The target is a protein of the cytidylate kinase-like family. Its binding site is built mostly from helices and loops, and combines a hydrophobic patch with a charged region rich in arginine.

Target sequence: MKARTITISRQYGSGGHEVAKKLSEALGLPCYDNEVISLAAKESGAQLWEFQMAENLRDTNFIYNLSMIAPHSDIQEEPYSVKLFRAQSEAMAELAGRGPAVFVGRCGNFVLRQDPEAVHFFICGSLTKRTERAVAQYGLAERGAQREVDRVDRQRAAYYGVNTNWRWGDGSYYDLVINTDRLGVDGAVATILDYLNQLE

Starting nanobody (VHH): QVQLQESGGGLVQAGGSLRLSCAASGSVSGIVMTGWYRQAPGKEREFVAAIDTLDSTTYRDSVKGRFTISRDNAKNTVYLQMNSLKPEDTAVYYCAALSYSGYDMLDYWGQGTQVTVSS

Modelled complex:
């Protein structure tokens, strides 16, 4: 199988991160998630948590307040959130330049959109199944869990939309959209490997 | 899951001081950052201060030199010492934390505590 860079976007609780890690193992490729923001922080001088906060803002108004979080904001021409996204994107591009890899989230399908060898996936599931996973495996409190899962996805969609002007989860921006309700994580991995094999 | 409880708000005259406390409970070992935000009536919620697990701190420019954020790990509590308070510091102050939930970083928020600075 030809080594290709893979991006995995996902709904919270869908098992997308587990899919990415298992793909990395099956293909012998590095899996980058926190390494992207660690490199971005090192090269930009911004704090690691600033990148973590940017992706996980609670609502739309709070997303725009990210441009006012920076303690050194001044009369610059662009918002701090744009500088953070640029630093993150440059780090992702640098890591992708080191060789084929699996990237998790952080608008990877947008950032690497010009790489003709990159393959982009979106991992989803029903709200019910995603909530069950989050409670059972991620420690989310059962009371209000479904609302919390939905809120996280709204944050991801807003972050994606602000930084890309694309619609998060729109099938036209991905090579394949996979729902894990029936297949689970292992079935999704097998499906992706078969898809990649067909591209040969 | 992380739960956050703020305390220490109240009414104070300009030039005075207050110390806010944010006590964390639940799955606190996954917290990577705790911070304070504030929202005045009719205004957007804005960042005030943050502290990470290595005690690196960040402040909004308008509070630098007046506010100090600190952490007591034994009590799982983060403090915001607010000195030289001004009427424009009047707001509801919210504690927020970033913590892991599975492979994802989520934000958690307290209910807020009112700070009122009279002129």
């Amino acid at each position: 199988m030809k080594a290709r860079t893979i991006t995995i976007s996902r709904q919270y609780g869908s098992g997308g991160h587990e899919v990415a890690k298992k793909l990395s193992e099956a293909l012998g490729l590095p899996c980058y998630d926190n390494e992207v923001i660690s490199l971005a922080a090192k090269e930009s001088g911004a704090q690691l948590w600033e990148f973590q906060m940017a992706e996980n803002l609670r609502d739309t108004n709070f997303i725009y307040n990210l441009s006012m979080i920076a303690p050194h904001s001044d009369i610059q021409e662009e918002p701090y959130s744009v500088k953070l996204f640029r630093a993150q994107s440059e780090a992702m591009a640098e890591l992708a330049g080191r060789g084929p890899a699996v990237f998790v989230g952080r608008c990877g399908n947008f950032v690497l959109r010009q790489d003709p060898e990159a393959v982009h996936f979106f991992i989803c599931g029903s709200l019910t199944k995603r909530t069950e996973r989050a409670v059972a495996q991620y420690g989310l409190a059962e009371r209000g869990a479904q609302r919390e899962v939905d809120r996280v996805d709204r944050q991801r969609a807003a972050y994606y939309g602000v930084n890309t002007n694309w619609r998060w989860g729109d099938g036209s921006y991905y090579d394949l959209v996979i729902n894990t309700d029936r297949l689970g994580v292992d079935g999704a991995v097998a499906t992706i490997l078969d898809y990649l094999n067909q591209l040969e | 899951q992380v739960q956050l409880q703020e305390s220490g708000g109240g009414l104070v005259q300009a030039g005075g001081s207050l110390r806010l406390s944010c006590a964390a409970s639940g799955s606190v070992s996954g917290i990577v950052m705790t911070g304070w935000y504030r929202q005045a009536p009719g205004k957007e919620r804005e960042f005030v201060a943050a502290i990470d697990t290595l005690d690196s701190t960040t402040y909004r420019d308008s509070v630098k030199g007046r506010f100090t954020i600190s952490r007591d790990n034994a009590k799982n509590t983060v403090y915001l010492q607010m000195n030289s308070l001004k009427p424009e510091d009047t707001a509801v102050y919210y504690c927020a934390a970033l913590s892991y939930s599975g492979y994802d970083m989520l934000d958690y928020w307290g209910q807020g505590t009112q700070v009122t600075v009279s002129s």

All structures and binding outcomes here came from computation, not measurement. Numbering is sequential along each chain rather than by an antibody scheme, and every substitution was made in the binder.

At the start, the binder's Met33, Phe47, Ala50 and Thr58 surrounded target Trp49, while the CDR3 loop reached target Tyr12 and the nearby arginines.

## Variant 1: positions 33 and 58

Upon p.Met33Ser in CDR1 and p.Thr58Asp in CDR2, the complex was predicted to form more readily. Both original residues had rested against target Trp49. Ser33 only grazed it, and Asp58 met target Gln47 instead. The binder shifted, bringing its Tyr37 against Trp49, so the gain may have come from better overall seating. Both substitutions were carried forward in the new running best.

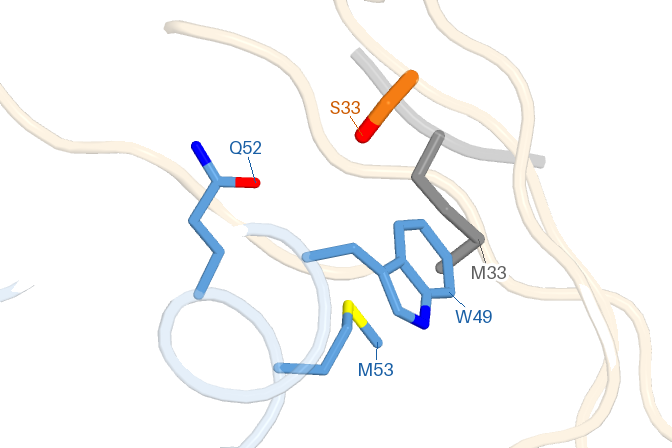
The p.Met33Ser site, with the old side chain in gray, the new in orange, and target Trp49, Gln52 and Met53 in blue. In every panel, a dashed line is a polar contact in that particular model; the text follows the consensus of the predictions, so the two can differ.

## Variant 2: position 101

Relative to the running best, p.Ser101Trp in CDR3 made the predicted interaction far weaker. Serine had hydrogen-bonded to target Tyr12 and the backbone of Tyr138. With tryptophan, the binder could not be placed reliably, perhaps because the rigid double ring did not fit there. Serine stayed.

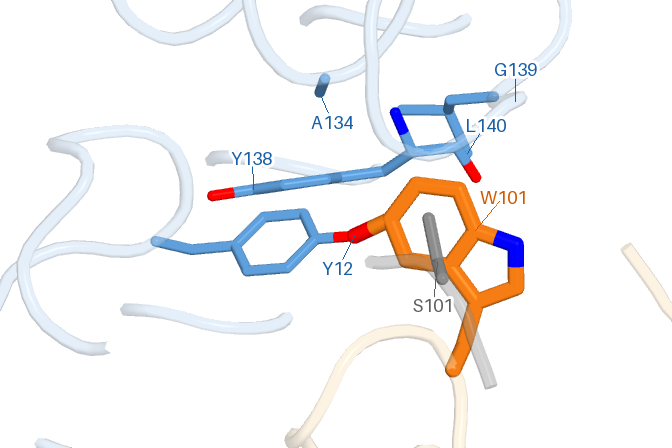
The p.Ser101Trp site with target Tyr12, Tyr138, Gly139 and Leu140.

## Variant 3: positions 35 and 106

Following p.Gly35Ala in CDR1 and p.Leu106Phe in CDR3, the binder was expected to bind far more weakly. Gly35 had lain at the edge of target Trp49, and Leu106 against target Tyr12 and Val152. No dependable pose emerged. Both substitutions added bulk, so crowding at either site was plausible, and neither was kept.

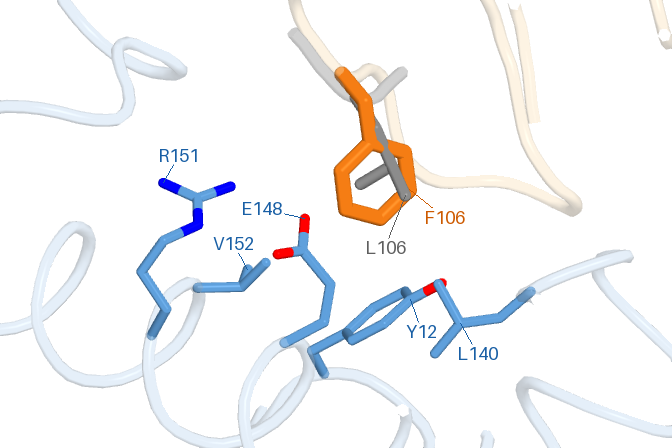
The p.Leu106Phe site with target Tyr12, Glu148 and Val152.

## Variant 4: position 101

The substitution p.Ser101Arg yielded a binder predicted to grip more firmly than the running best. Serine's hydrogen bond to the backbone of target Tyr138 was lost, but Arg101 lay against Tyr138 and Leu140 and bonded to target Tyr12 through its own backbone. Its long, flexible side chain probably added packing where tryptophan could not. This became the running best.

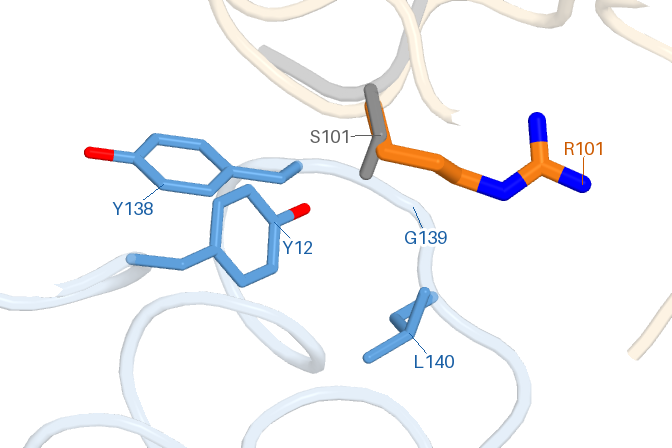
The p.Ser101Arg site with target Tyr12, Tyr138 and Leu140.

## Variant 5: positions 54 and 101

Upon p.Leu54Asp in CDR2 and p.Arg101Phe, the modelled complex formed more readily. Position 54 had no lasting contact with the target before or after. Phe101 kept the backbone hydrogen bond to target Tyr12 and, in a shifted pose, covered Gly139 and Leu140. A single flat ring may have suited this target loop, although the pairing left the credit unassigned. Some contacts elsewhere were lost, but both substitutions went forward.

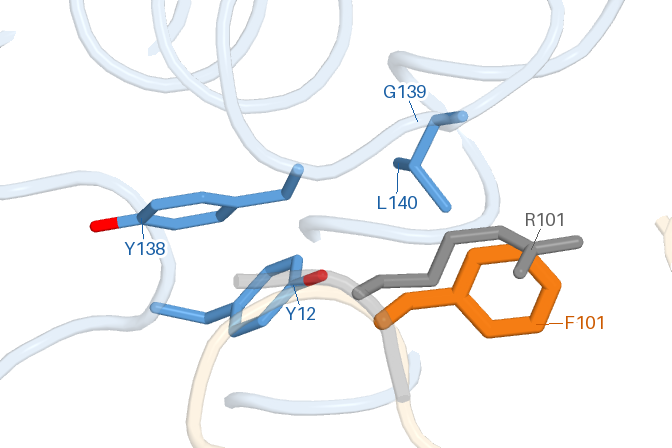
The p.Arg101Phe site with target Tyr12, Gly139 and Leu140.

## Variant 6: position 106

Compared with the running best, p.Leu106Arg made the computed interaction much weaker. Leucine had nestled against target Glu148 and Val152, and the variant had no reliable pose. Arginine, like phenylalanine earlier, may have been too large, and it would also have brought positive charge near target Arg151. Leucine was retained.

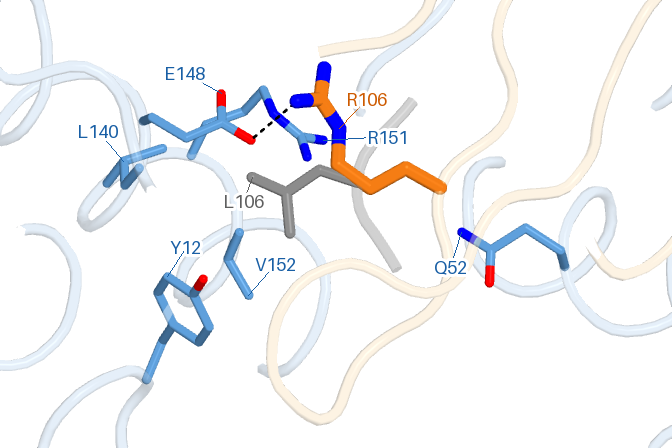
The p.Leu106Arg site with target Glu148, Arg151 and Val152.

## Variant 7: positions 33, 100 and 105

Following p.Ser33Tyr, with p.Tyr100Lys and p.Met105Leu in CDR3, the binder was predicted to bind more strongly. Tyr33 pressed against target Trp49, which serine had scarcely reached. Lys100 gave up tyrosine's hydrogen bond to target Asn34 and found no steady partner, while Leu105 kept methionine's contact with target Gln52. Aromatic packing at position 33 was a reasonable explanation, but the pose moved and no substitution was tested alone. All three entered the running best.

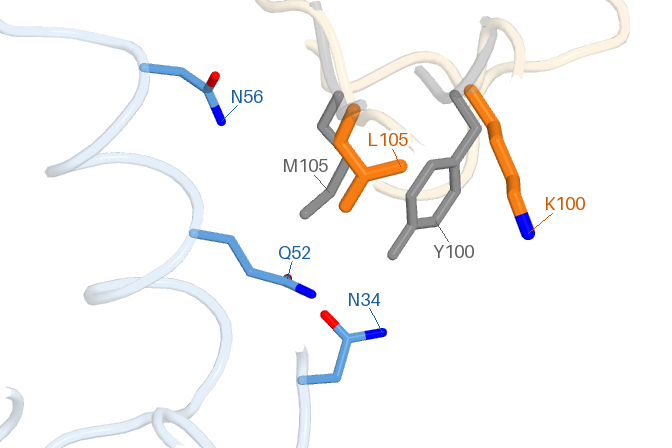
The p.Met105Leu and p.Tyr100Lys sites with target Asn34, Gln52 and Asn56.

## Variant 8: positions 33 and 104

Together, p.Tyr33Arg and p.Asp104Glu yielded a binder expected to grip far less firmly than the running best. Arg33 still lay on target Trp49. In CDR3, Glu104 preserved aspartate's salt bridges to target Arg10 and Arg156 and its contact with Tyr12. The pose shifted, but these contacts did not explain so large a loss. The pair was dropped.

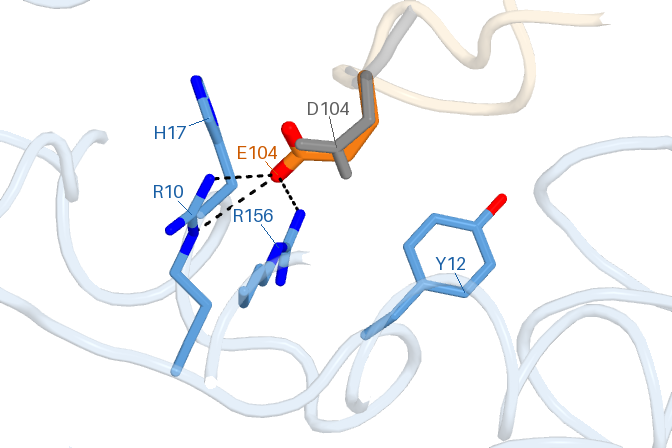
The p.Asp104Glu site with target Arg10, Tyr12 and Arg156.

## Variant 9: positions 98 and 102

Upon p.Leu98Phe and p.Gly102Thr, both in CDR3, the complex was predicted to form far less readily. Leu98 had spanned target Trp49, Gln52 and Met53, whereas phenylalanine met only Met53, and binder Tyr37 also left Trp49. Thr102 touched target Tyr138 and bonded to the backbone of Gln137, but glycine's backbone-to-backbone hydrogen bond with Tyr138 disappeared. The new contacts apparently did not make up for the old, and neither substitution was kept.

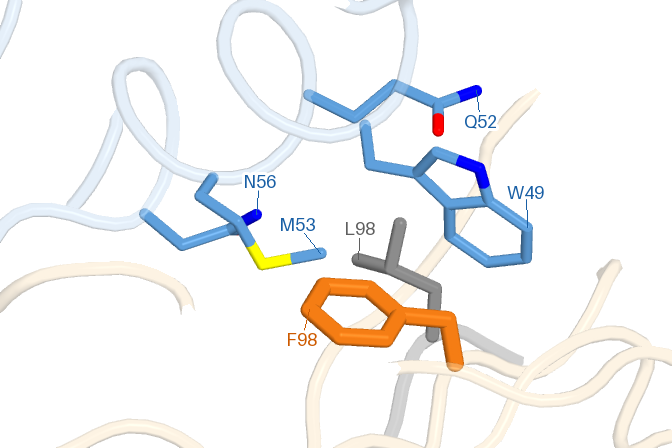
The p.Leu98Phe site with target Trp49, Gln52 and Met53.

## Variant 10: positions 27 and 103

Relative to the running best, p.Ser27Met in CDR1 and p.Tyr103Arg in CDR3 made the modelled interaction weaker. Position 27 only brushed the target, first at Ala141 and then at Gly139. Tyr103 had lain across target His17, Glu18 and Lys21. Arginine kept only the His17 packing and brought its positive charge close to Lys21, suggesting both lost contact and repulsion. The running best was unchanged.

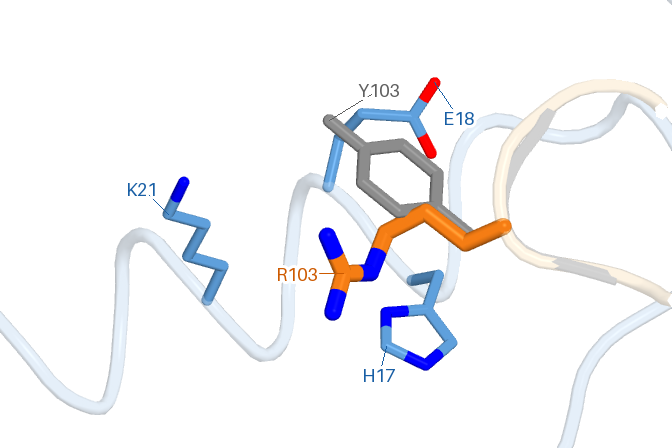
The p.Tyr103Arg site with target His17, Glu18 and Lys21.

## Variant 11: position 103

Following p.Tyr103Asn, the binder was computed to bind far more weakly, and its placement became uncertain. A short polar side chain probably could not replace the broad ring that had covered target His17, Glu18 and Lys21. Because this substitution came alone, it tied the loss directly to position 103. Tyrosine stayed.

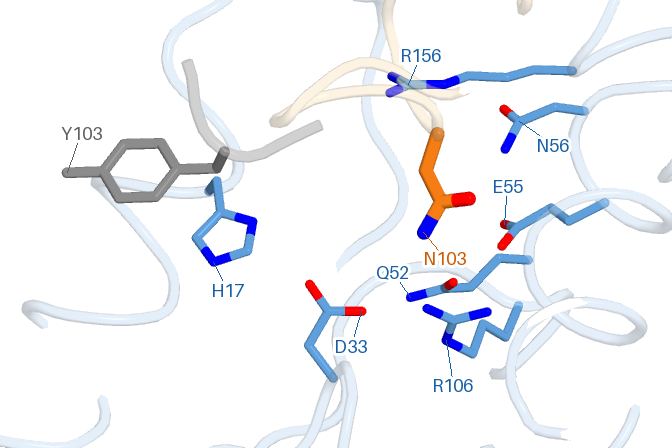
The p.Tyr103Asn variant laid onto the earlier design's pose, with target His17, Asp33, Gln52 and Arg156.

## Variant 12: positions 33 and 104

Combining p.Tyr33Met and p.Asp104Trp yielded a binder predicted to grip less firmly than the running best. Met33 touched target Trp49 and Met53. Trp104 lay against target Arg10, Tyr12, Val152 and Arg156 but could form no salt bridges. As the pose shifted, binder Tyr37 left Trp49 and binder Asp58 approached the like-charged target Glu50. Added packing seemed a poor exchange for charge pairing, and the variant was set aside.

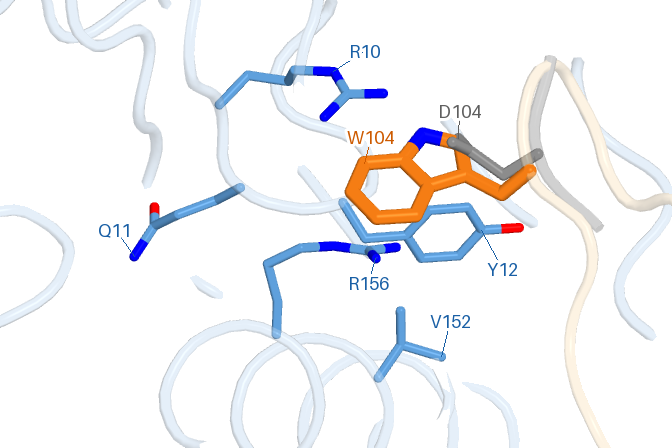
The p.Asp104Trp site with target Arg10, Tyr12, Val152 and Arg156.

## Variant 13: positions 101 and 104

Upon p.Phe101Lys and p.Asp104Trp, the complex was expected to form far less readily, and no trustworthy pose remained. The pair removed the ring on target Gly139 and Leu140 and the charge facing target Arg10 and Arg156. Trp104 had also been present in the milder loss of variant 12, so disturbing both sites may have compounded the damage. Neither substitution went forward.

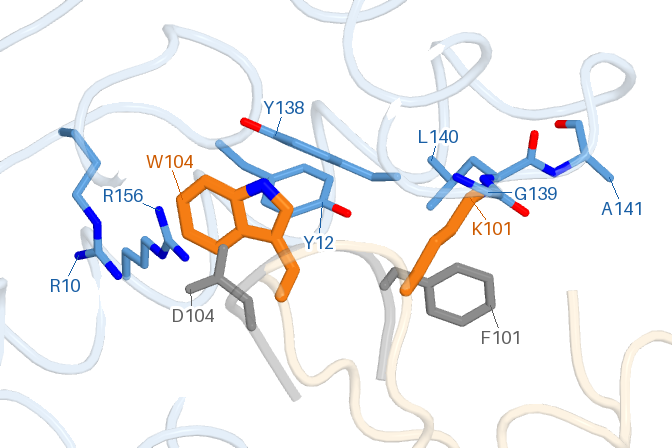
The p.Phe101Lys and p.Asp104Trp variant laid onto the earlier design's pose, with target Arg10, Tyr12, Leu140 and Arg156.

## Variant 14: positions 103 and 105

Against the running best, p.Tyr103Val and p.Leu105Thr made the predicted interaction weaker. Val103 reached target His17 but no longer Glu18 or Lys21. Thr105 merely skimmed target Gln52 and Asn56, whereas leucine had sat against Gln52, and binder Tyr37 again lost target Trp49. Both shorter side chains probably covered too little surface, and neither was adopted.

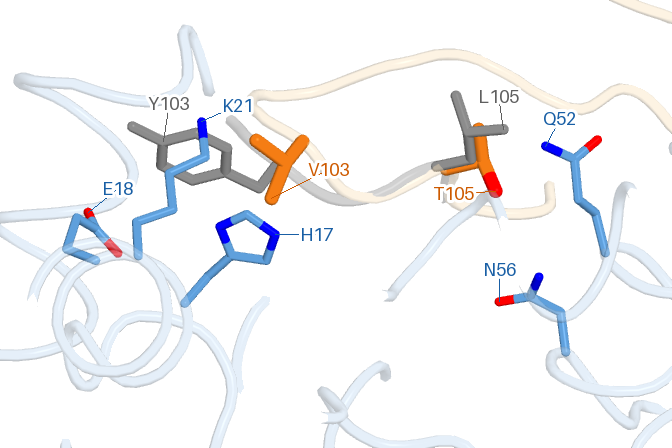
The p.Tyr103Val and p.Leu105Thr sites with target His17, Glu18, Lys21, Gln52 and Asn56.

## Variant 15: position 35

Following p.Gly35Arg, the binder was modelled as binding more weakly. Glycine had made no steady contact, and arginine gained one with target Met53. However, the binder shifted: its Tyr37 and Ala50 parted from target Trp49, and its Asp107 lost a hydrogen bond to target Gln155. The added bulk seemed to displace more useful contacts than it made, so glycine stayed.

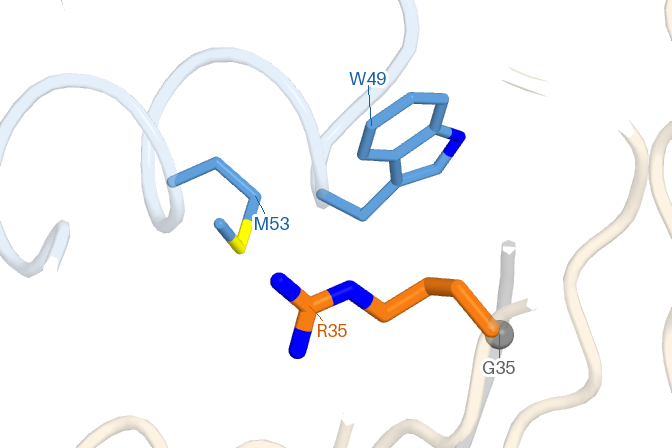
The p.Gly35Arg site with target Trp49 and Met53.

## Variant 16: positions 101 and 104

Pairing p.Phe101Arg with p.Asp104Lys yielded a binder predicted to grip far less firmly than the running best. It could not be positioned with confidence. Arginine replaced the ring on target Gly139 and Leu140, but it had been accommodated there in variant 4. The likelier cause was Lys104, which put a positive charge where aspartate had paired with target Arg10 and Arg156. Both were discarded.

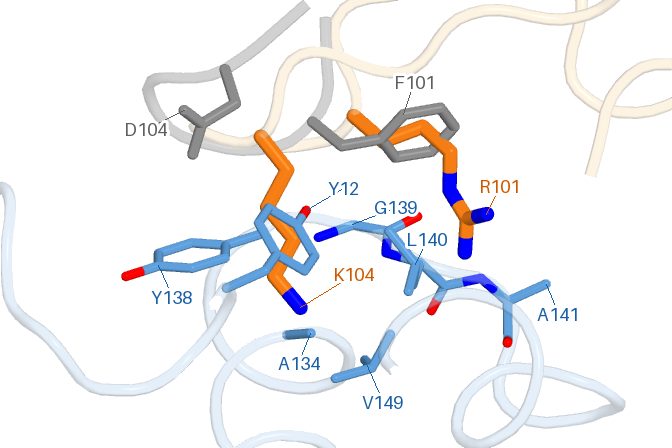
The p.Phe101Arg and p.Asp104Lys variant laid onto the earlier design's pose, with target Tyr12, Tyr138, Gly139 and Leu140.

## The overall best design

Variant 7 ranked highest, with a confidently modelled interface and far better predicted binding than the start. Relative to the starting sequence, it carried p.Met33Tyr, p.Leu54Asp, p.Thr58Asp, p.Tyr100Lys, p.Ser101Phe and p.Met105Leu.

Final sequence: QVQLQESGGGLVQAGGSLRLSCAASGSVSGIVYTGWYRQAPGKEREFVAAIDTDDSTDYRDSVKGRFTISRDNAKNTVYLQMNSLKPEDTAVYYCAALSKFGYDLLDYWGQGTQVTVSS

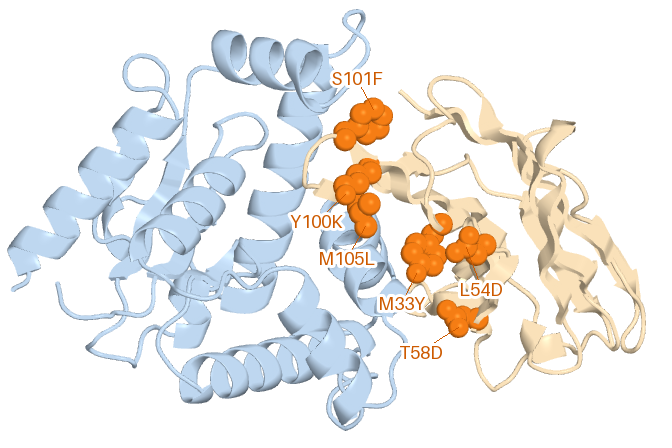
The whole final complex, with the target in pale blue, the binder in pale orange and the side chains that differ from the start as orange spheres.

## What the predictions favored

The predictions favored a CDR3 that matched the target in both shape and charge. Binder Tyr103 supplied a broad ring across target His17, Glu18 and Lys21, and Leu106 a medium-sized aliphatic side chain against target Tyr12 and Val152. Position 101 did best when it packed on the target loop around Leu140, as phenylalanine or arginine did. Single substitutions supported the importance of all three positions. Binder Asp104 offered a short acidic side chain to target Arg10 and Arg156, and every variant that replaced it fared worse, though each carried another change. Binder Asp107, never varied, paired with target Arg151.

Around target Trp49, Gln52 and Met53, the favored arrangement was aromatic and aliphatic packing from binder Tyr33, Tyr37, Phe47, Leu98 and Leu105, with glycine left at position 35.

The predictions argued against tryptophan at binder position 101, arginine at 35 or 106, and small or positive side chains at 103. With less certainty, because the substitutions came in pairs, they also argued against replacing Asp104, shortening Leu105, or adding bulk at 98, 102 or 106.